Target, a YlxR domain-containing protein from Actinomycetota: MDPIRTCVACRTRAARAELLRVVVRDGHLIVDERAVLPGRGAWVHETAECMNLAVQRGTFTRALRASGKLDGQSLENRLKTLMDK

Starting design, a 63-residue minibinder: QEYEDFSENFIYRMAAYIIKHYIKKKGQKKLSYEEKKELAKLFPGLDEKKAIKIIEKVIKKLQ

Here is the predicted structure of the unmutated complex.
Amino acid sequence: MDPIRTCVACRTRAARAELLRVVVRDGHLIVDERAVLPGRGAWVHETAECMNLAVQRGTFTRALRASGKLDGQSLENRLKTLMDK
Amino acid sequence: QEYEDFSENFIYRMAAYIIKHYIKKKGQKKLSYEEKKELAKLFPGLDEKKAIKIIEKVIKKLQ
Repeated sequence: MDPIRTCVACRTRAARAELLRVVVRDGHLIVDERAVLPGRGAWVHETAECMNLAVQRGTFTRALRASGKLDGQSLENRLKTLMDK
Repeated sequence: QEYEDFSENFIYRMAAYIIKHYIKKKGQKKLSYEEKKELAKLFPGLDEKKAIKIIEKVIKKLQ
């Protein structure tokens, strides 16, 4: 049985396999592809819609308890890869 | 409007990639008004006219 997580963007429950895990390191939002990095994580559907919605609503910052502005390059790079498929 | 959690430039870059993909999938560089209204939903904090203006700027840059 796959663990269930809630997407921070749409707030819908989904199997962990359907979601990206994201963590914060030194003010950088990091996509944790294998879900192995330590610390608090946030989960989001691997879709352009959910990634963008989470950015626009600031839900990553709240879920990760981060302070200050974040660098989102890792998430942007993932979006580029997704959109090029 | 300014998003405190991410820079404005980053936020617009994310939205621009989605708009570019939509245009690429359609196979044409011009969008109808109705198509622009659909994309305006990517900017939930802006009224529709402002969102369409941003979409038109992104489309212009793609040319």

The site was a largely helical face of the target, with nonpolar Val55, Leu70, Leu79 and Met83 among polar residues such as Asn52 and Glu76. The binder laid its first helix across it, with further contacts from the end of its second helix and the following loop. All structures and binding outcomes here were computed, not measured. Each trial was compared with the reference, the best design up to that point.

## Trial 1: E4K+F6L+P44N

Binder Glu4 grazed target Lys69, Phe6 nestled against target Leu29, Val55, Leu70 and Gly72, and Pro44 touched target Gln56. The three replacements were predicted to leave a weaker binder, with no reliable placement on the target. Leucine may have underfilled the phenylalanine's space, though the effects could not be separated.

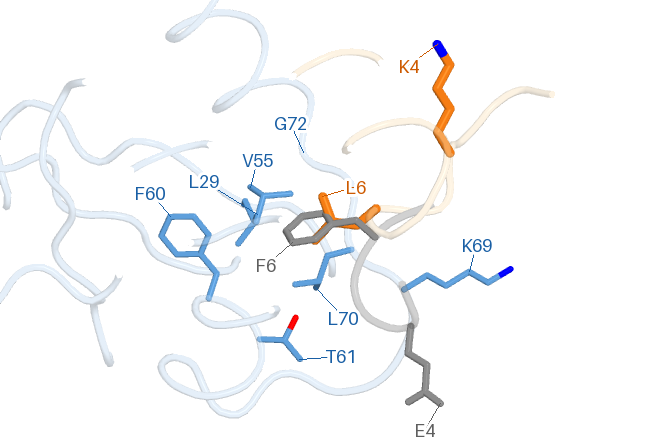
F6L and E4K near target Leu29, Val55, Lys69 and Leu70, with old side chains gray, new ones orange and target residues blue. Throughout, dashed lines are the polar contacts of just the one model drawn; a bond that most other predictions lack is treated as absent in the text.

## Trial 2: Y17I

Binder Tyr17 rested on target Leu79 and Lys80. In silico, Y17I raised affinity, and it became the reference. Isoleucine kept both contacts and added target Glu76 and Met83, probably because a compact, branched side chain fitted this helix surface better than a long ring.

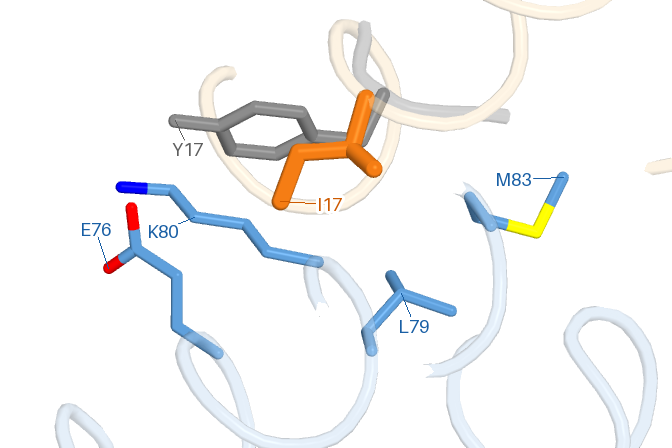
Y17I beside target Glu76, Leu79, Lys80 and Met83.

## Trial 3: D5L+M14Y+L46G

Binder Asp5 hydrogen-bonded to target Thr61, Met14 lay against target Leu75, Glu76 and Leu79, and Leu46 brushed target Gln56. The modelled variant appeared to bind far less tightly. Tyr14 reached more of the target, but Leu5 lost the Thr61 bond and binder Phe6 left target Phe60. Crowding by the tyrosine was one possible cause.

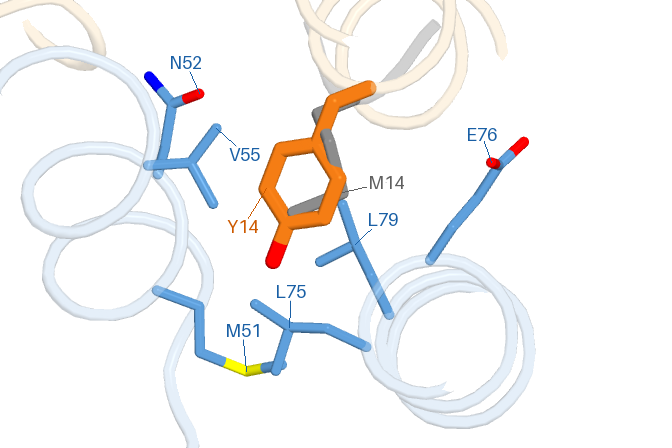
M14Y among target Met51, Asn52, Val55, Leu75, Glu76 and Leu79.

## Trial 4: Y3S+F10T+M14N

Binder Tyr3 skimmed target Gln56, Phe10 covered target Val55 and Gly72, and Met14 met target Leu75, Glu76 and Leu79. The complex was predicted to form far less readily, and its arrangement was uncertain. Small polar side chains at 10 and 14 probably stripped away much of the nonpolar contact.

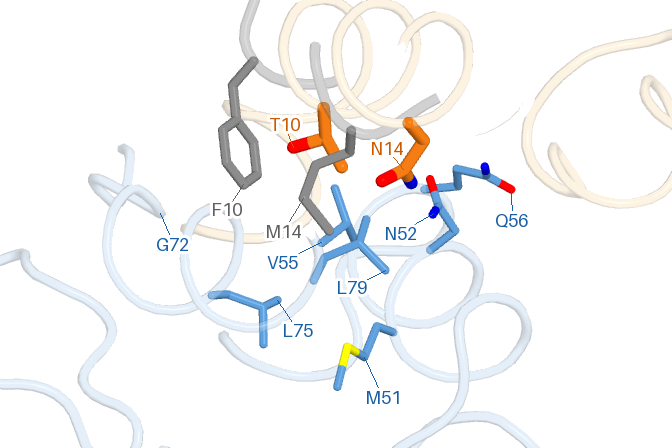
M14N and F10T, overlaid on the earlier pose, near target Val55, Gly72 and Leu79.

## Trial 5: F10D+H21D+F43H

Binder Phe10 sat on target Val55 and Gly72, His21 hydrogen-bonded to the backbone of target Met83, and Phe43 touched target Asn52 and Gln56. The model suggested that these replacements greatly hindered recognition. His43 gained a hydrogen bond to Asn52, but Asp21 lost its bond to Met83. Asp10 put a negative charge near target Asp71 and Glu76, a likely source of repulsion.

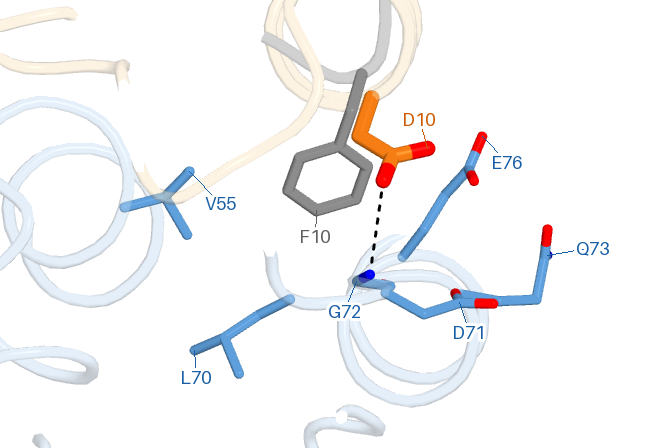
F10D near target Val55, Asp71 and Glu76.

## Trial 6: F6W+I17F+I18W

Binder Phe6 contacted target Leu29, Val55, Phe60, Leu70 and Gly72. Binder Ile17 and Ile18 shared target Leu79, with Ile18 also reaching target Ala48 and Asn52. The computed verdict was strongly destabilizing for binding, and no dependable pose emerged. Three larger side chains may have been more than the surface could accommodate.

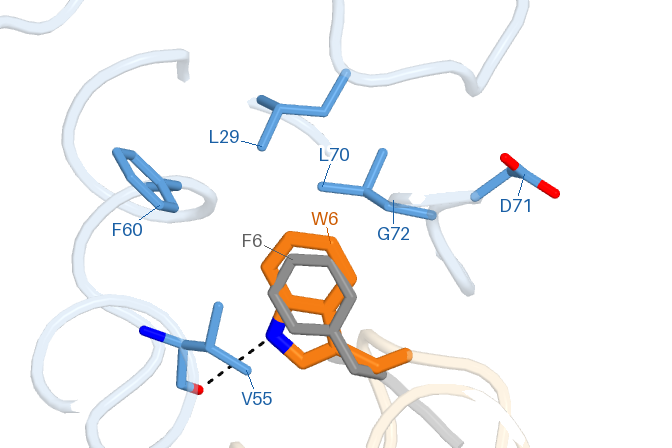
F6W near target Leu29, Val55, Phe60 and Leu70.

## Trial 7: E4K

Binder Glu4 had only a glancing contact with target Lys69. Swapping in lysine was predicted to leave about as good a binder, and the reference stayed. Lys4 remained just as peripheral, which suggested that the loss in trial 1 came from F6L, P44N or both.

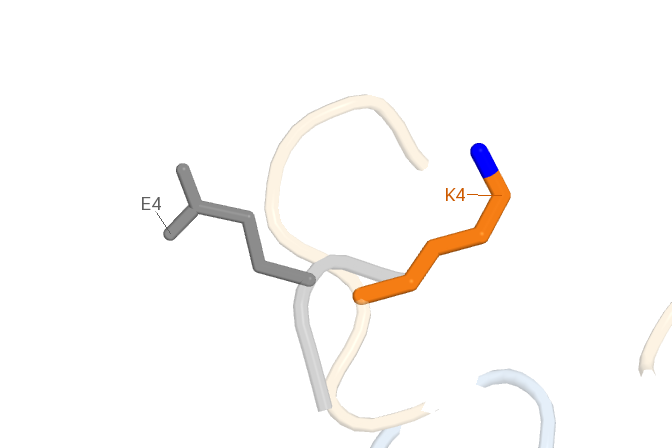
E4K, with no target residue close enough to be drawn.

## Trial 8: I17R

Binder Ile17 lay against target Glu76, Leu79, Lys80 and Met83. In silico, I17R lowered affinity sharply, and the binder could not be placed with confidence. Arginine might have paired with Glu76, but more likely it sacrificed the snug nonpolar fit and brought positive charge close to Lys80.

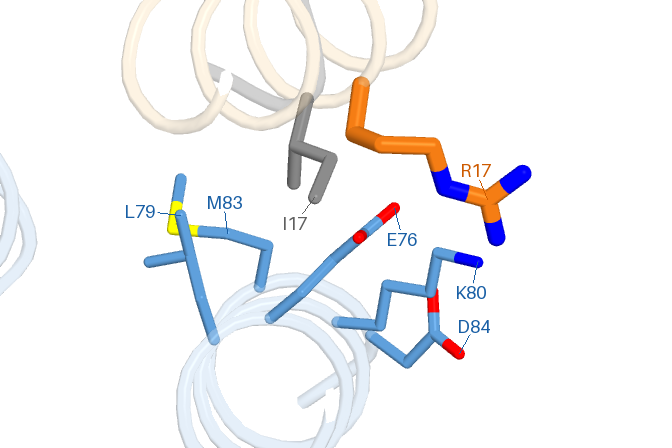
I17R, overlaid on the earlier pose, beside target Glu76, Leu79, Lys80 and Met83.

## Trial 9: E2P+E4D+D5N

Binder Glu2 had no lasting contact, Glu4 grazed target Lys69, and Asp5 hydrogen-bonded to target Thr61 and, backbone to backbone, to target Leu70. The modelled variant appeared to bind about as tightly and was not kept. Asn5 preserved both bonds and added one to the backbone of target Gly68, while binder Phe6 lost target Phe60. Position 5 apparently did not need its charge.

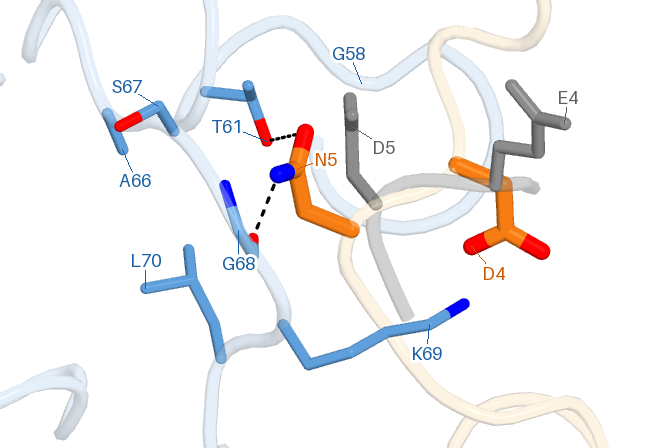
D5N and E4D near target Thr61, Gly68, Lys69 and Leu70.

## Trial 10: E2A+M14Q+L42V

Binder Glu2 and Leu42 had no consistent partners, whereas Met14 touched target Leu75, Glu76 and Leu79. The complex was predicted to form far less readily, without a trustworthy pose. M14Q was the likeliest cause, since glutamine has roughly methionine's length but would bring a polar amide against the leucines.

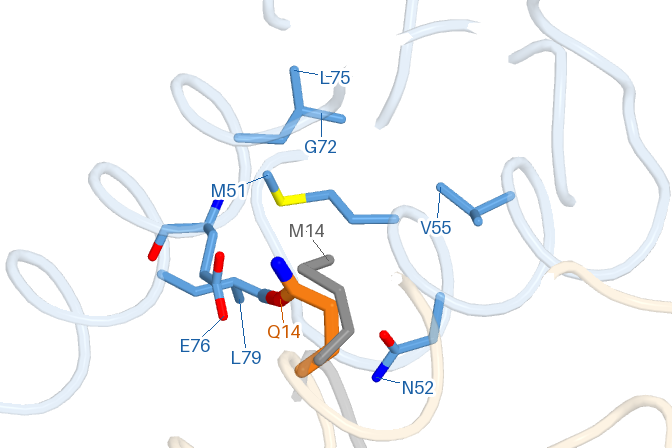
M14Q near target Met51, Leu75, Glu76 and Leu79.

## Trial 11: F6W

Binder Phe6 sat among target Leu29, Val55, Phe60, Leu70 and Gly72. The model suggested that F6W alone hindered recognition. Tryptophan lost Val55 and Gly72, and neighbouring binder Asp5 lost its hydrogen bond to target Thr61. The larger ring apparently could not settle into the same space.

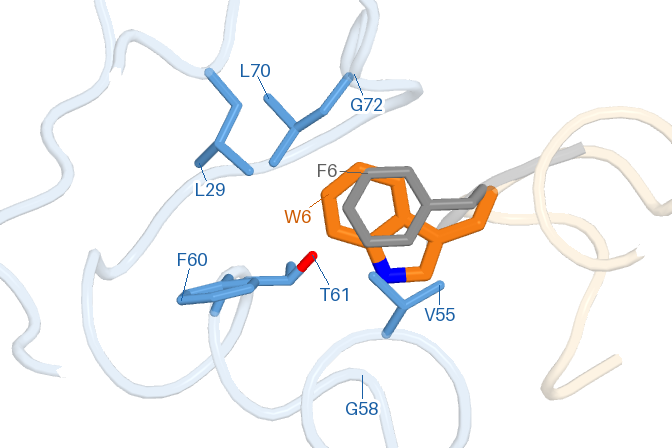
F6W among target Leu29, Val55, Phe60, Leu70 and Gly72.

## Trial 12: Y3S+E4D+I17Y

Binder Tyr3 and Glu4 lightly touched target Gln56 and Lys69, respectively, while Ile17 met target Glu76, Leu79, Lys80 and Met83. The computed verdict was destabilizing for binding. Ser3 and Asp4 stayed marginal, and Tyr17 lacked the Glu76 contact. Undoing the replacement from trial 2 probably explained the loss.

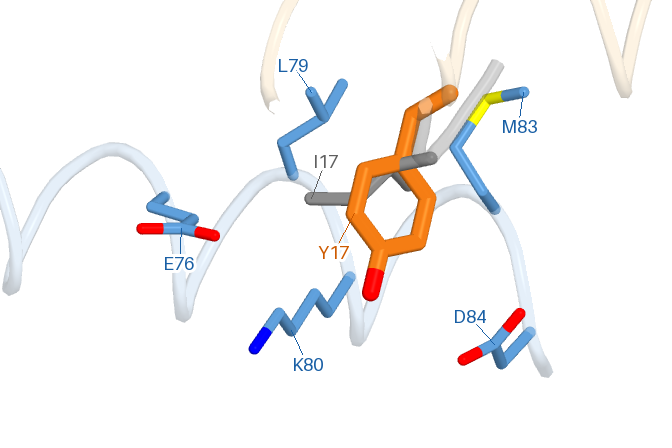
I17Y beside target Glu76, Leu79, Lys80 and Met83.

## Trial 13: L46Q

Binder Leu46, in the loop, brushed target Gln56. Swapping in glutamine was predicted to leave a roughly equal binder, so the reference stood. Gln46 made no persistent contact, suggesting that the leucine had contributed little.

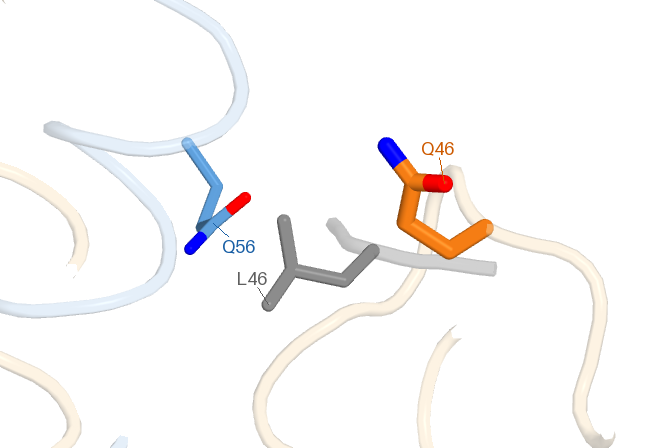
L46Q near target Gln56.

## Trial 14: S7K+Q28S+L42N

Binder Ser7, Gln28 and Leu42 all lacked stable contact with the target. In silico, replacing them raised affinity greatly, and this variant became the reference.

Lys7 lay along target Val55 and Gln56, Asn42 touched target Ala48 and made a backbone hydrogen bond to target Asn52, and Ser28 stayed clear. The pose also shifted. Binder Tyr3 now hydrogen-bonded to the backbone of target Val55 and met target Gly58 and Leu70, while binder Asp5 left target Gly58 and Thr61. The gain plausibly came from this reseating and the new contacts, but no single replacement could be credited.

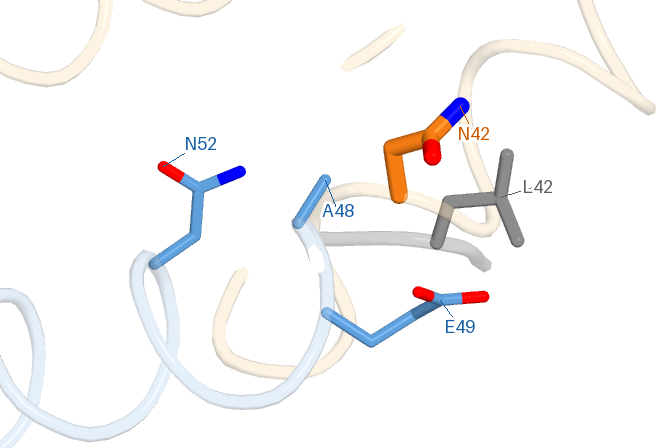
L42N beside target Ala48, Glu49 and Asn52.

## Trial 15: E4S+L46D+D47V

Binder Glu4 and Asp47 had no regular partners, and Leu46 skimmed target Gln56. The modelled variant appeared to bind far less tightly. Yet Asp46 formed a salt bridge with target Arg57 and Val47 reached target Gln56. Binder Ile18 lost target Met83 and binder Pro44 lost target Glu49, but the contacts did not explain so large a drop.

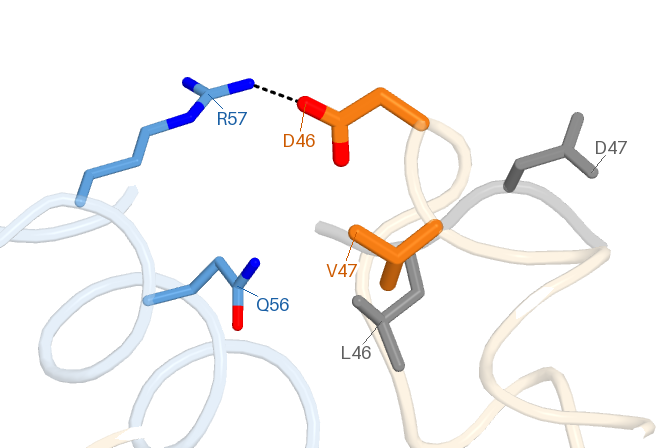
L46D and D47V near target Gln56 and Arg57, with the old binder overlaid on the new pose.

## Trial 16: M14V+N42T+P44R

Binder Met14 spanned target Met51, Asn52, Glu76 and Leu79. Binder Asn42 met target Ala48 and Asn52, and Pro44 rested on target Glu49 and Leu53. The complex was predicted to form far less readily. Thr42 kept the backbone bond and Arg44 kept proline's partners, but Val14 reached only Leu79, which binder Ile17 and Ile18 both lost. Valine was probably too short, although nonpolar.

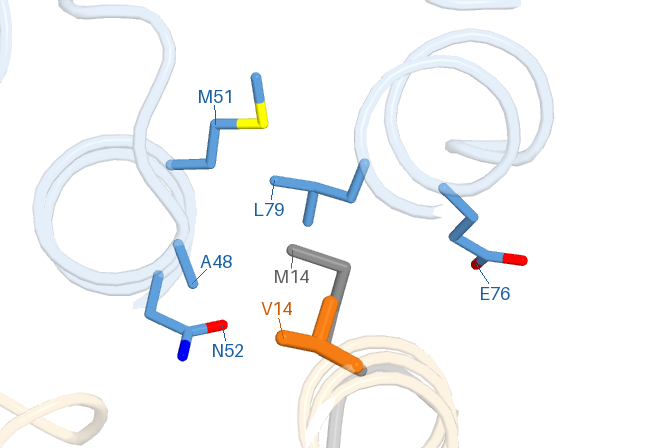
M14V near target Met51, Asn52, Glu76 and Leu79.

## Trial 17: M14D+I17A+K41V

Binder Met14 and Ile17 both contacted target Glu76 and Leu79, and Lys41 grazed target Glu49. The model suggested that the replacements severely hindered recognition, leaving the pose unresolved. Aspartate would face the like charge of Glu76, and alanine would leave Leu79 less covered, either of which could have contributed.

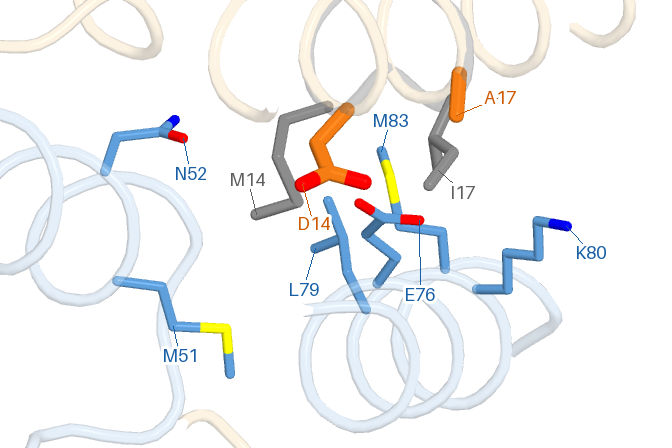
M14D and I17A, overlaid on the earlier pose, near target Glu76, Leu79 and Lys80.

## What the predictions favored

The best design came from trial 14 and carried S7K+Y17I+Q28S+L42N. It was predicted to bind far better than the start, with a confidently modelled interface.

Its sequence: QEYEDFKENFIYRMAAIIIKHYIKKKGSKKLSYEEKKELAKNFPGLDEKKAIKIIEKVIKKLQ

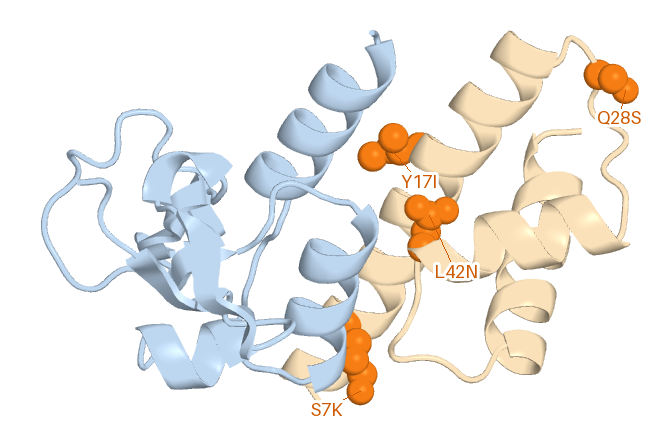
The whole final complex, with the target pale blue, the binder pale orange and side chains that differ from the start as orange spheres.

The predictions favored a closely fitted nonpolar stripe on the binder's first helix: phenylalanines at 6 and 10 over target Val55 and Gly72, then Met14, Ile17 and Ile18 around target Leu79. The firmest evidence came from single replacements, where phenylalanine beat tryptophan at 6 and isoleucine beat tyrosine and arginine at 17. Every variant that replaced Phe10 or Met14 fared far worse, though always with other replacements present.

Polar contacts bordered the stripe. Binder Arg13 formed a salt bridge with target Glu76, and Tyr3 and His21 hydrogen-bonded to the target backbone. Binder Lys7 offered a long side chain to target Val55 and Gln56, while Asn42, Phe43 and Pro44 covered the target from Ala48 to Leu53. Binder position 4 tolerated either charge, and position 46 accepted glutamine.

The predictions argued against larger rings at 6 and 17, arginine at 17, short or polar side chains at 10 and 14, and acidic residues facing target Asp71 and Glu76.